Substitutions in an antibody Fv designed against PilL

The target is type IV pilus assembly protein PilL from Desulfofervidus auxilii.

Target sequence: MRKRWLCLTFIGIMLFFLTHTGFTHGHYYFNGKVNAISKGYINVSGKDFYITQDCRVAIHKKVNGAFFENPASLRDIKIGDWVTVKVIGNLVTEILIERYKR

Starting Fv, with heavy (HC) and light (LC) chains each numbered sequentially: VH: EVQLLESGGGLVQPGGSLRLSCAASGFTFSDYDMSWVRQAPGKGLELVSDILSKKKAGATYYSDSVKDRFTISRDDSKNTLYLQMNSLRAEDTAVYYCTVSRDDAMAYWGQGTLVTVSS VL: DIQLTQSPSSLSASVGDRVTITCRASQSLDTLPIINLHWYQQKPGKAPKLLIYRVSNLQSGVPSRFSGSGSGTDFTLTISSLQPEDFATYYCQHTEVIWSTFGGGTKVEIK

The predicted pose of the binder on its target:
């Protein structure tokens, strides 16, 4: 319990400085339409994101009324796809391609 | 005129460390993605590491063979690219090239610096 | 990851010959609007030099006898009339969103 609180205190201090420079702690999700994708970069509904090396990609499908999440790669992303990105700071660590919406 | 000059190569024992430098001129350094590419004697080209432009938050990528041993960095104020190589192995023996990318192609290459890892 | 297989691994040709080198990708490269498939020339003891970027675009200062084409998984570099200075090793390379791969190379030698 004490070790966890010490870690949270250090993380809290770093997050405070990062939010003053435009960074945030933890993660949030953002979804939208892919407008562009290139080396290290994706634009989702007009917002720019930067892709980490270990970024996980998956496809959300609906088959016979059931949802499935299948492993995928960055090459499976097409312009116009609807995606949900997991964002930590200004970096994308996960991209979920929503193929059941289109 | 774009110029790239690598330095810091040499002979080192397994487990040793080296730091490569690439001095750059003739372009706005911070605007471009840069890479280290190596070529073992008599072999093909292998991408070692990327460091992306300032616009792309300086993101770094590594080959699996060097991940956690090598660290790419750049100093945009000195127009210099670096490669810190730790825990060197015999298979790291190669000529190391500094490259600048334009249109996602490696448009300009340095002359290379030789790293030899031998006991 | 995408693997690039070049063929042939080596060839012998005479000055004036038409030379064609093939690069085959393990998966189609047409999934993005821009195909980042590039060609480089390397002479012995020298650094590689960009010839062709994005399939068919000639890099500045490269002679017009060099051309590139292809789509899907199959790409070619063509030298329309081989010159003495063209004896070298040629590499294809693909740039993905996170990583880049090189082909194994094609050595062009004097017959």
């Amino acid at each position: 319990m004490r070790k966890r609180w010490l870690c949270l205190t250090f993380i809290g201090i770093m997050l405070f400085f990062l939010t003053h420079t435009g960074f945030t702690h933890g993660h949030y999700y953002f979804n939208g339409k892919v407008n562009a994708i290139s080396k290290g970069y994706i634009n989702v509904s007009g917002k720019d994101f930067y892709i980490t090396q270990d970024c996980r990609v998956a496809i959300h499908k609906k088959v016979n009324g059931a949802f499935f999440e299948n492993p995928a790669s960055l090459r499976d992303i097409k312009i116009g796809d609807w995606v949900t990105v997991k964002v930590i700071g200004n970096l994308v660590t996960e991209i979920l391609i929503e193929r059941y919406k289109r | 005129e774009v110029q790239l000059l690598e330095s810091g190569g040499g002979l080192v024992q397994p487990g040793g460390s080296l730091r490569l430098s690439c001095a750059a001129s003739g372009f706005t350094f911070s605007d471009y993605d840069m890479s280290w590419v190596r070529q073992a004697p008599g072999k093909g080209l292998e991408l070692v590491s990327d460091i992306l432009s300032k616009k792309k938050a300086g993101a770094t990528y590594y080959s699996d063979s060097v991940k956690d041993r090598f660290t790419i960095s750049r100093d945009d104020s000195k127009n210099t690219l670096y490669l810190q190589m730790n825990s060197l192995r015999a298979e790291d023996t190669a000529v190391y090239y500094c490259t600048v990318s334009r249109d996602d192609a490696m448009a300009y290459w340095g002359q290379g610096t030789l790293v030899t890892v031998s006991s | 990851d995408i693997q690039l297989t070049q063929s042939p691994s080596s060839l012998s040709a005479s000055v004036g010959d038409r030379v064609t080198i093939t690069c085959r990708a393990s998966q189609s490269l047409d999934t993005l609007p821009i195909i980042n498939l590039h060609w480089y020339q390397q002479k012995p003891g020298k650094a590689p030099k960009l010839l062709i970027y994005r399939v068919s675009n000639l890099q500045s200062g490269v002679p017009s006898r060099f051309s590139g084409s292809g789509s899907g998984t199959d790409f070619t570099l063509t030298i329309s009339s081989l010159q003495p200075e063209d004896f070298a090793t040629y590499y294809c390379q693909h740039t993905e969103v996170i990583w880049s791969t090189f082909g194994g190379g094609t050595k062009v030698e004097i017959k």

Nothing here rests on measurement: every structure and every effect on binding is a computed prediction.

1. The first mutant carries HC D103N in CDR-H3, where Asp103 has no lasting contact with the target. Predicted binding is essentially unchanged, and the starting design remains the incumbent. Asparagine makes no lasting contact either, which suggests that the charge here matters little.

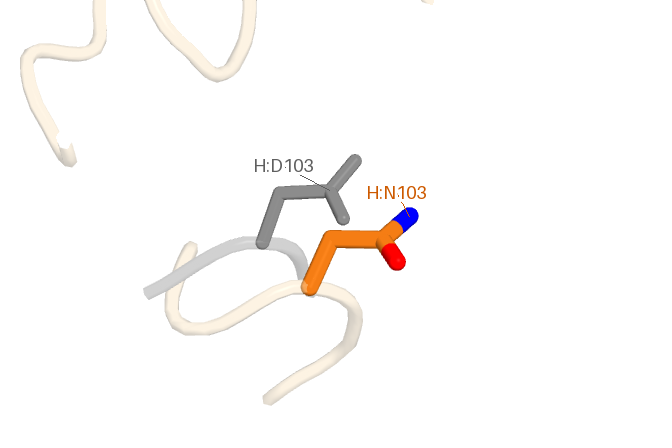
HC D103N, with the old side chain gray and the new one orange; target residues, blue in the close-ups, are too distant to appear here. These views use one predicted model apiece and draw its polar contacts as dashes; the text counts only contacts that most of the models share.

2. HC D50Y in CDR-H2 is paired with LC L32T in CDR-L1. HC Asp50 forms a salt bridge with target Lys39, and LC Leu32 rests against target Ile37. The mutant is predicted to bind far more weakly, and its position on the target is uncertain. Losing the charge partner of Lys39 is a plausible cause, although the two substitutions cannot be separated.

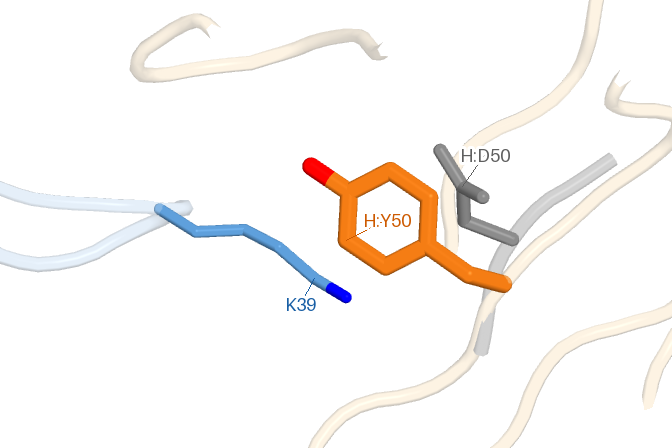
HC D50Y with target Lys39.

3. HC K56A comes with LC T31D. HC Lys56, in CDR-H2, hydrogen-bonds to the backbone of target Lys39 and lies against target Tyr50; LC Thr31, in CDR-L1, only grazes target Arg75, Ile77 and Lys78. Predicted binding is reduced, and no reliable binding geometry emerges. Alanine probably cannot replace the lysine's contacts, but the aspartate may also contribute.

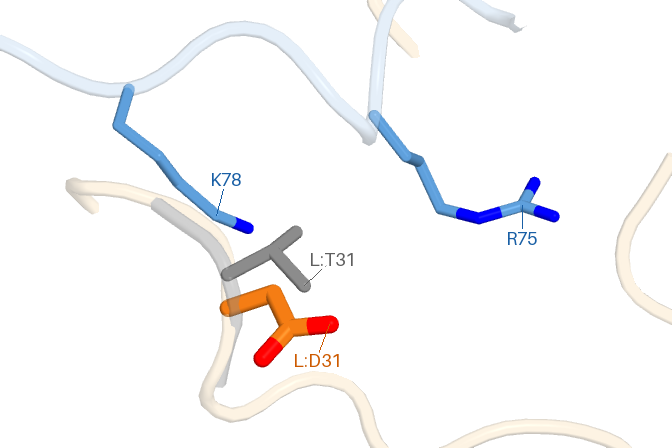
LC T31D with target Arg75 and Lys78.

4. HC K56V alone replaces the lysine that touches target Tyr50 and the Lys39 backbone. The result is a large predicted loss, with no dependable model of the complex. Valine is short, branched and has no side-chain hydrogen-bond donor, so the position likely needs more than a hydrophobic group.

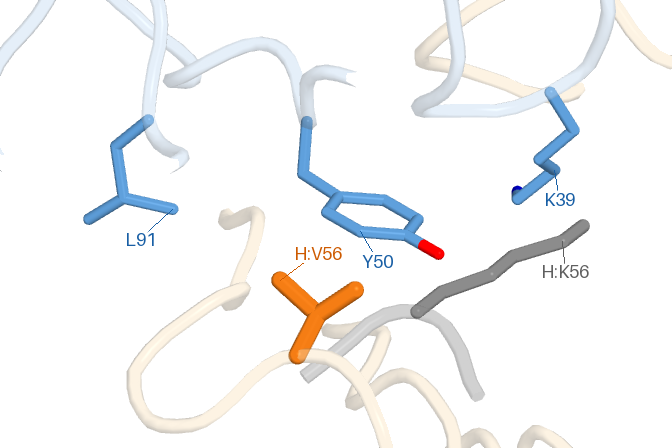
HC K56V with target Lys39, Tyr50 and Leu91.

5. LC E96Y changes a CDR-L3 glutamate that forms a salt bridge with target Arg75. The mutant underperforms badly in silico and cannot be placed on the target with certainty. A bulky, neutral ring is presumably a poor substitute for a carboxylate beside the positive arginine.

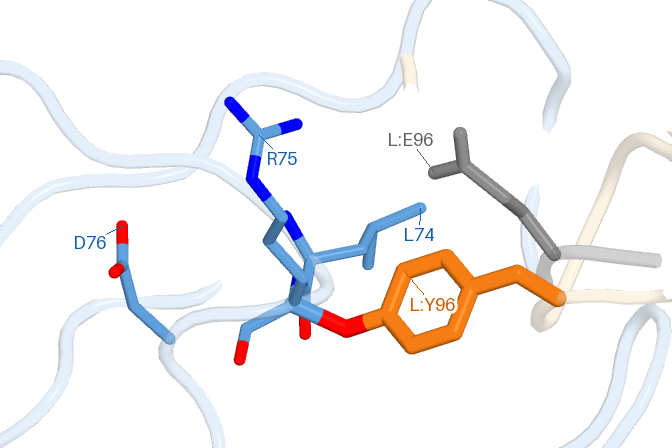
LC E96Y with target Leu74, Arg75 and Asp76.

6. HC A57E lengthens a CDR-H2 residue that only brushes target Tyr50 and Asn90. Predicted binding is improved, and this mutant becomes the incumbent. HC Glu57 now lies against Tyr50. No salt bridge appears for it, so the gain may owe more to reach and packing than to charge.

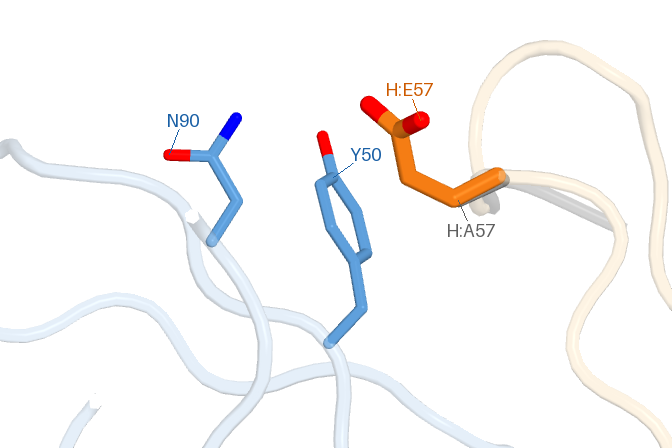
HC A57E with target Tyr50 and Asn90.

7. HC D103G removes the side chain of the CDR-H3 aspartate, which has no persistent target contact. The substitution is predicted to weaken binding greatly. Glycine has no such contact either, so the interface does not explain the result. Since asparagine is tolerated, one possibility is that glycine makes the loop too flexible.

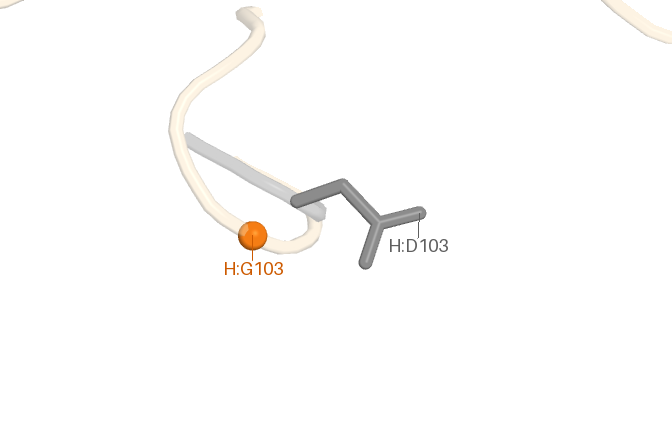
HC D103G, with no target residue near enough to draw.

8. HC L52E and HC E57W alter CDR-H2 together. Leu52 sits against target Lys39, and Glu57 against target Tyr50. Predicted binding is sharply reduced, and the new contacts cannot be assigned reliably. Glutamate may suit the hydrocarbon stem of Lys39 poorly, or tryptophan may be too large; neither is tested alone.

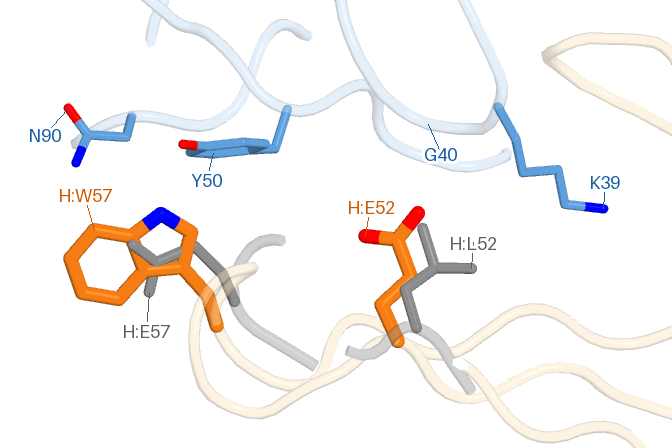
HC L52E and E57W laid onto the earlier design's pose, with target Lys39, Gly40, Tyr50 and Asn90.

9. HC K56Q puts a neutral amide in place of the lysine that meets target Tyr50 and the Lys39 backbone. The mutant is predicted to bind much more weakly, with no well-defined placement. Glutamine can donate a hydrogen bond, yet it loses out as the valine and alanine mutants do. Lysine's length, its charge or both seem to matter.

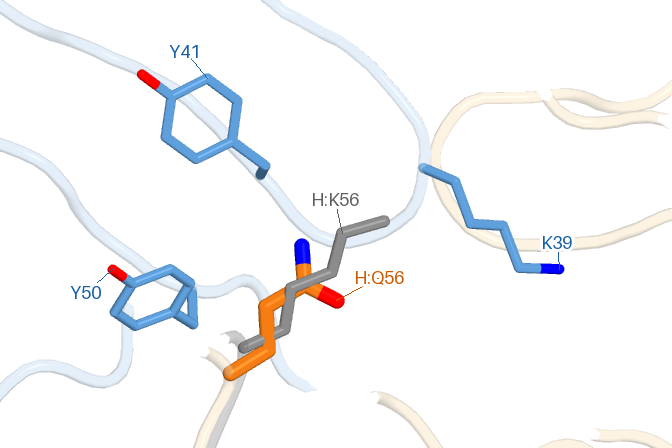
HC K56Q laid onto the earlier design's pose, with target Lys39, Tyr41 and Tyr50.

10. LC L32D exchanges the CDR-L1 leucine resting on target Ile37 for a small acidic residue. It is predicted to strengthen binding and joins HC A57E in the incumbent. LC Asp32 forms a salt bridge with target Arg75. An arginine can engage more than one carboxylate, and this pairing apparently outweighs the hydrophobic contact it replaces.

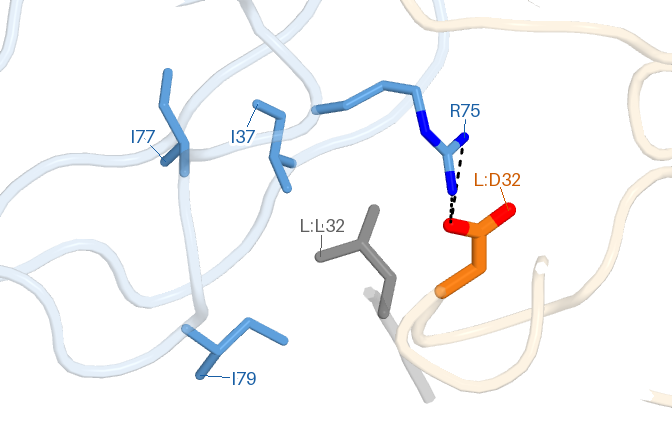
LC L32D with target Ile37, Arg75, Ile77 and Ile79.

11. HC M106F accompanies LC E96D. HC Met106, in CDR-H3, has no consistent target contact, while LC Glu96 pairs with target Arg75. The mutant outperforms the incumbent in silico, and both substitutions are kept. LC Asp96 retains the salt bridge and also presses against Arg75, whereas HC Phe106 still lacks a regular contact. LC Thr95 gains packing with target Lys39, and the LC Ile98 backbone recovers a hydrogen bond to it, while the LC Ser28 backbone loses one to Arg75. The shorter acid may seat CDR-L3 better, but an indirect effect of phenylalanine is also possible.

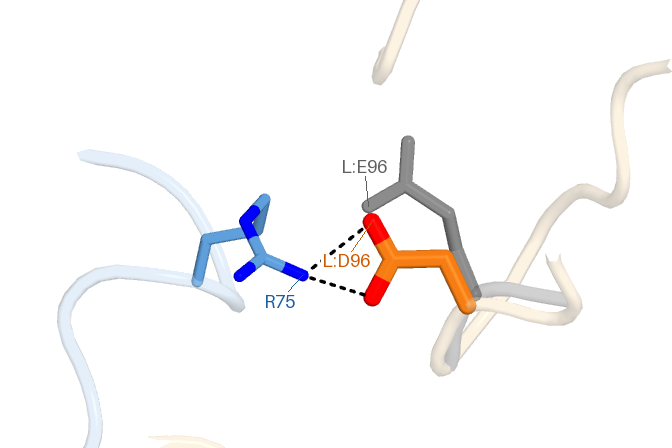
LC E96D with target Arg75.

12. LC Q27E changes a CDR-L1 glutamine that, in the incumbent, only skims target Arg75. Predicted binding is about the same, so the substitution is not kept. LC Glu27 does form a salt bridge with Arg75. With LC Asp32 and Asp96 already paired to that arginine, another acid probably adds little.

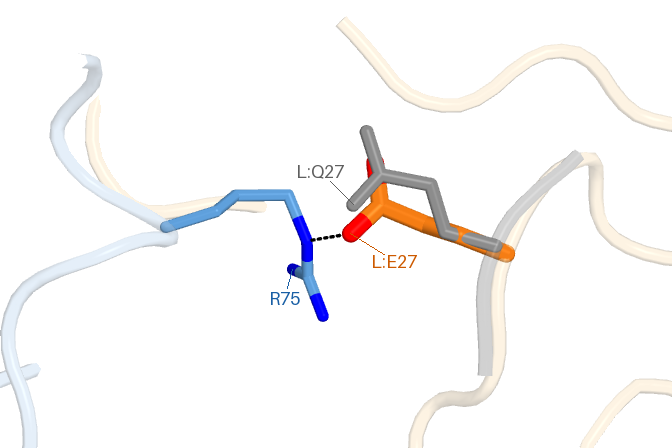
LC Q27E with target Arg75.

13. LC S100V replaces a CDR-L3 serine in marginal contact with target Lys39. The outcome is a predicted loss. Valine touches Lys39 just as lightly. Elsewhere, LC Val97 loses its packing with target Ser38, LC Trp99 gains packing with target Gln53, and the LC Ser28 backbone again hydrogen-bonds to target Arg75. The branched side chain may shift the loop, but these mixed changes give no clear explanation.

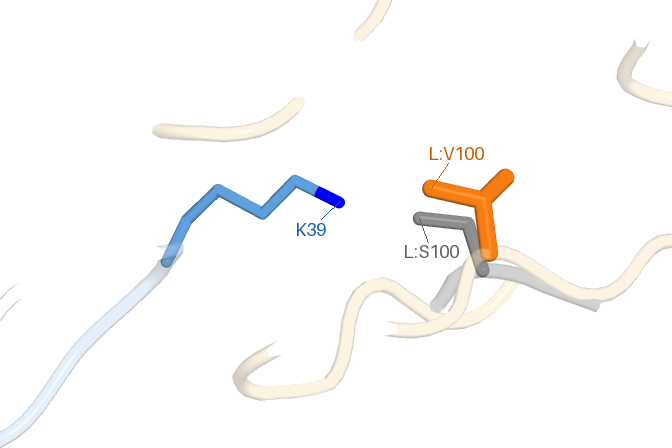
LC S100V with target Lys39.

14. HC E57G removes a side chain that now lies against both Tyr50 and Leu91 of the target. Predicted binding is greatly reduced. Glycine keeps only a faint contact with Leu91. The hydrogen bonds from HC Lys56 and LC Ile98 to target Lys39 disappear, as does the packing of LC Thr31 with target Lys78. Lost packing and a looser CDR-H2 may together unsettle the wider interface.

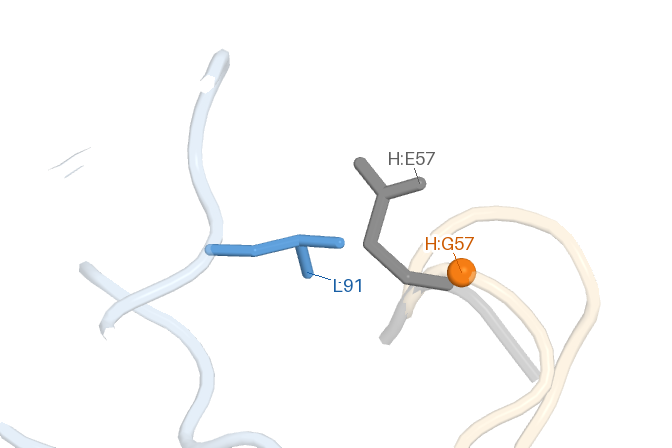
HC E57G with target Leu91, the old binder laid onto the new pose.

15. LC T31W replaces a threonine that now both hydrogen-bonds to target Lys78 and rests against it. The mutant underperforms by a wide margin in silico. LC Trp31 lies against target Arg75 instead, and LC Asp32 loses its salt bridge to that arginine. The large ring likely disrupts its neighbour's charge pair while giving up the threonine's own contacts.

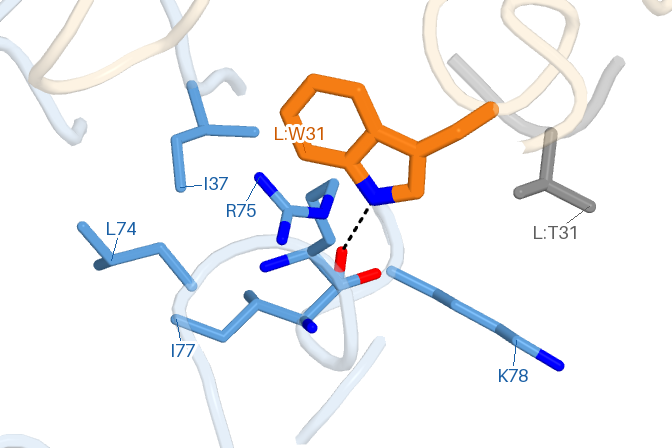
LC T31W with target Ile37, Leu74, Arg75, Ile77 and Lys78.

The best design overall is mutant 11, which carries HC A57E, HC M106F, LC L32D and LC E96D. It is predicted to bind far more tightly than the starting Fv, and its interface is modelled with confidence.

Final sequence: VH: EVQLLESGGGLVQPGGSLRLSCAASGFTFSDYDMSWVRQAPGKGLELVSDILSKKKEGATYYSDSVKDRFTISRDDSKNTLYLQMNSLRAEDTAVYYCTVSRDDAFAYWGQGTLVTVSS VL: DIQLTQSPSSLSASVGDRVTITCRASQSLDTDPIINLHWYQQKPGKAPKLLIYRVSNLQSGVPSRFSGSGSGTDFTLTISSLQPEDFATYYCQHTDVIWSTFGGGTKVEIK

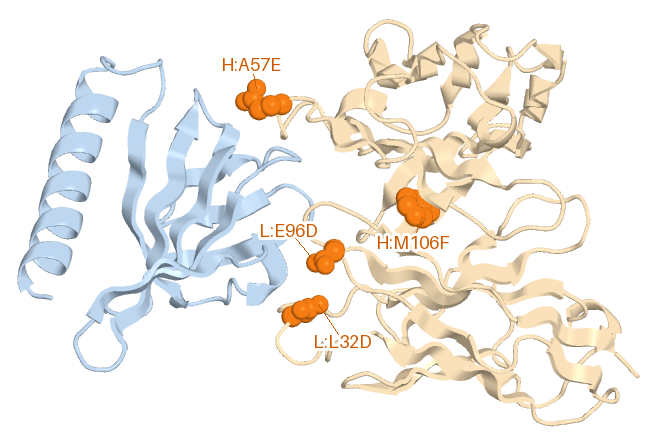
The whole final complex, with the target pale blue, the binder pale orange and the side chains that differ from the start as orange spheres.

The predictions favor a binder organized around two positive target residues, Lys39 and Arg75. At Lys39, they favor keeping an acid at HC 50 for the charge, with HC Leu52, HC Tyr61 and LC Thr95 packed around the lysine. HC 56 does best as lysine, reaching both the Lys39 backbone and target Tyr50. HC 57 benefits from a side chain long enough to meet target Tyr50 and Leu91, as glutamate does.

At target Arg75, the favored arrangement has aspartates at LC 32 and LC 96, although the latter is tested only alongside HC M106F. A further acid at LC 27 brings no predicted gain. Nearby, small, polar LC Thr31 suits target Lys78.

Other modelled contacts are never varied. LC Pro33, Val97 and Ile98 cover a hydrophobic surface made of target Ile37, Ile51, Leu74 and Ile79. In the framework, HC Tyr61 and Tyr62 engage target Gln53, and HC Lys67 pairs with target Asp54.

The predictions disfavor replacing HC Lys56, placing bulky aromatics near target Arg75 at LC 31 or LC 96, and introducing valine at LC 100. They also disfavor glycine at HC 57 and at HC 103, even though the latter has no lasting contact with the target.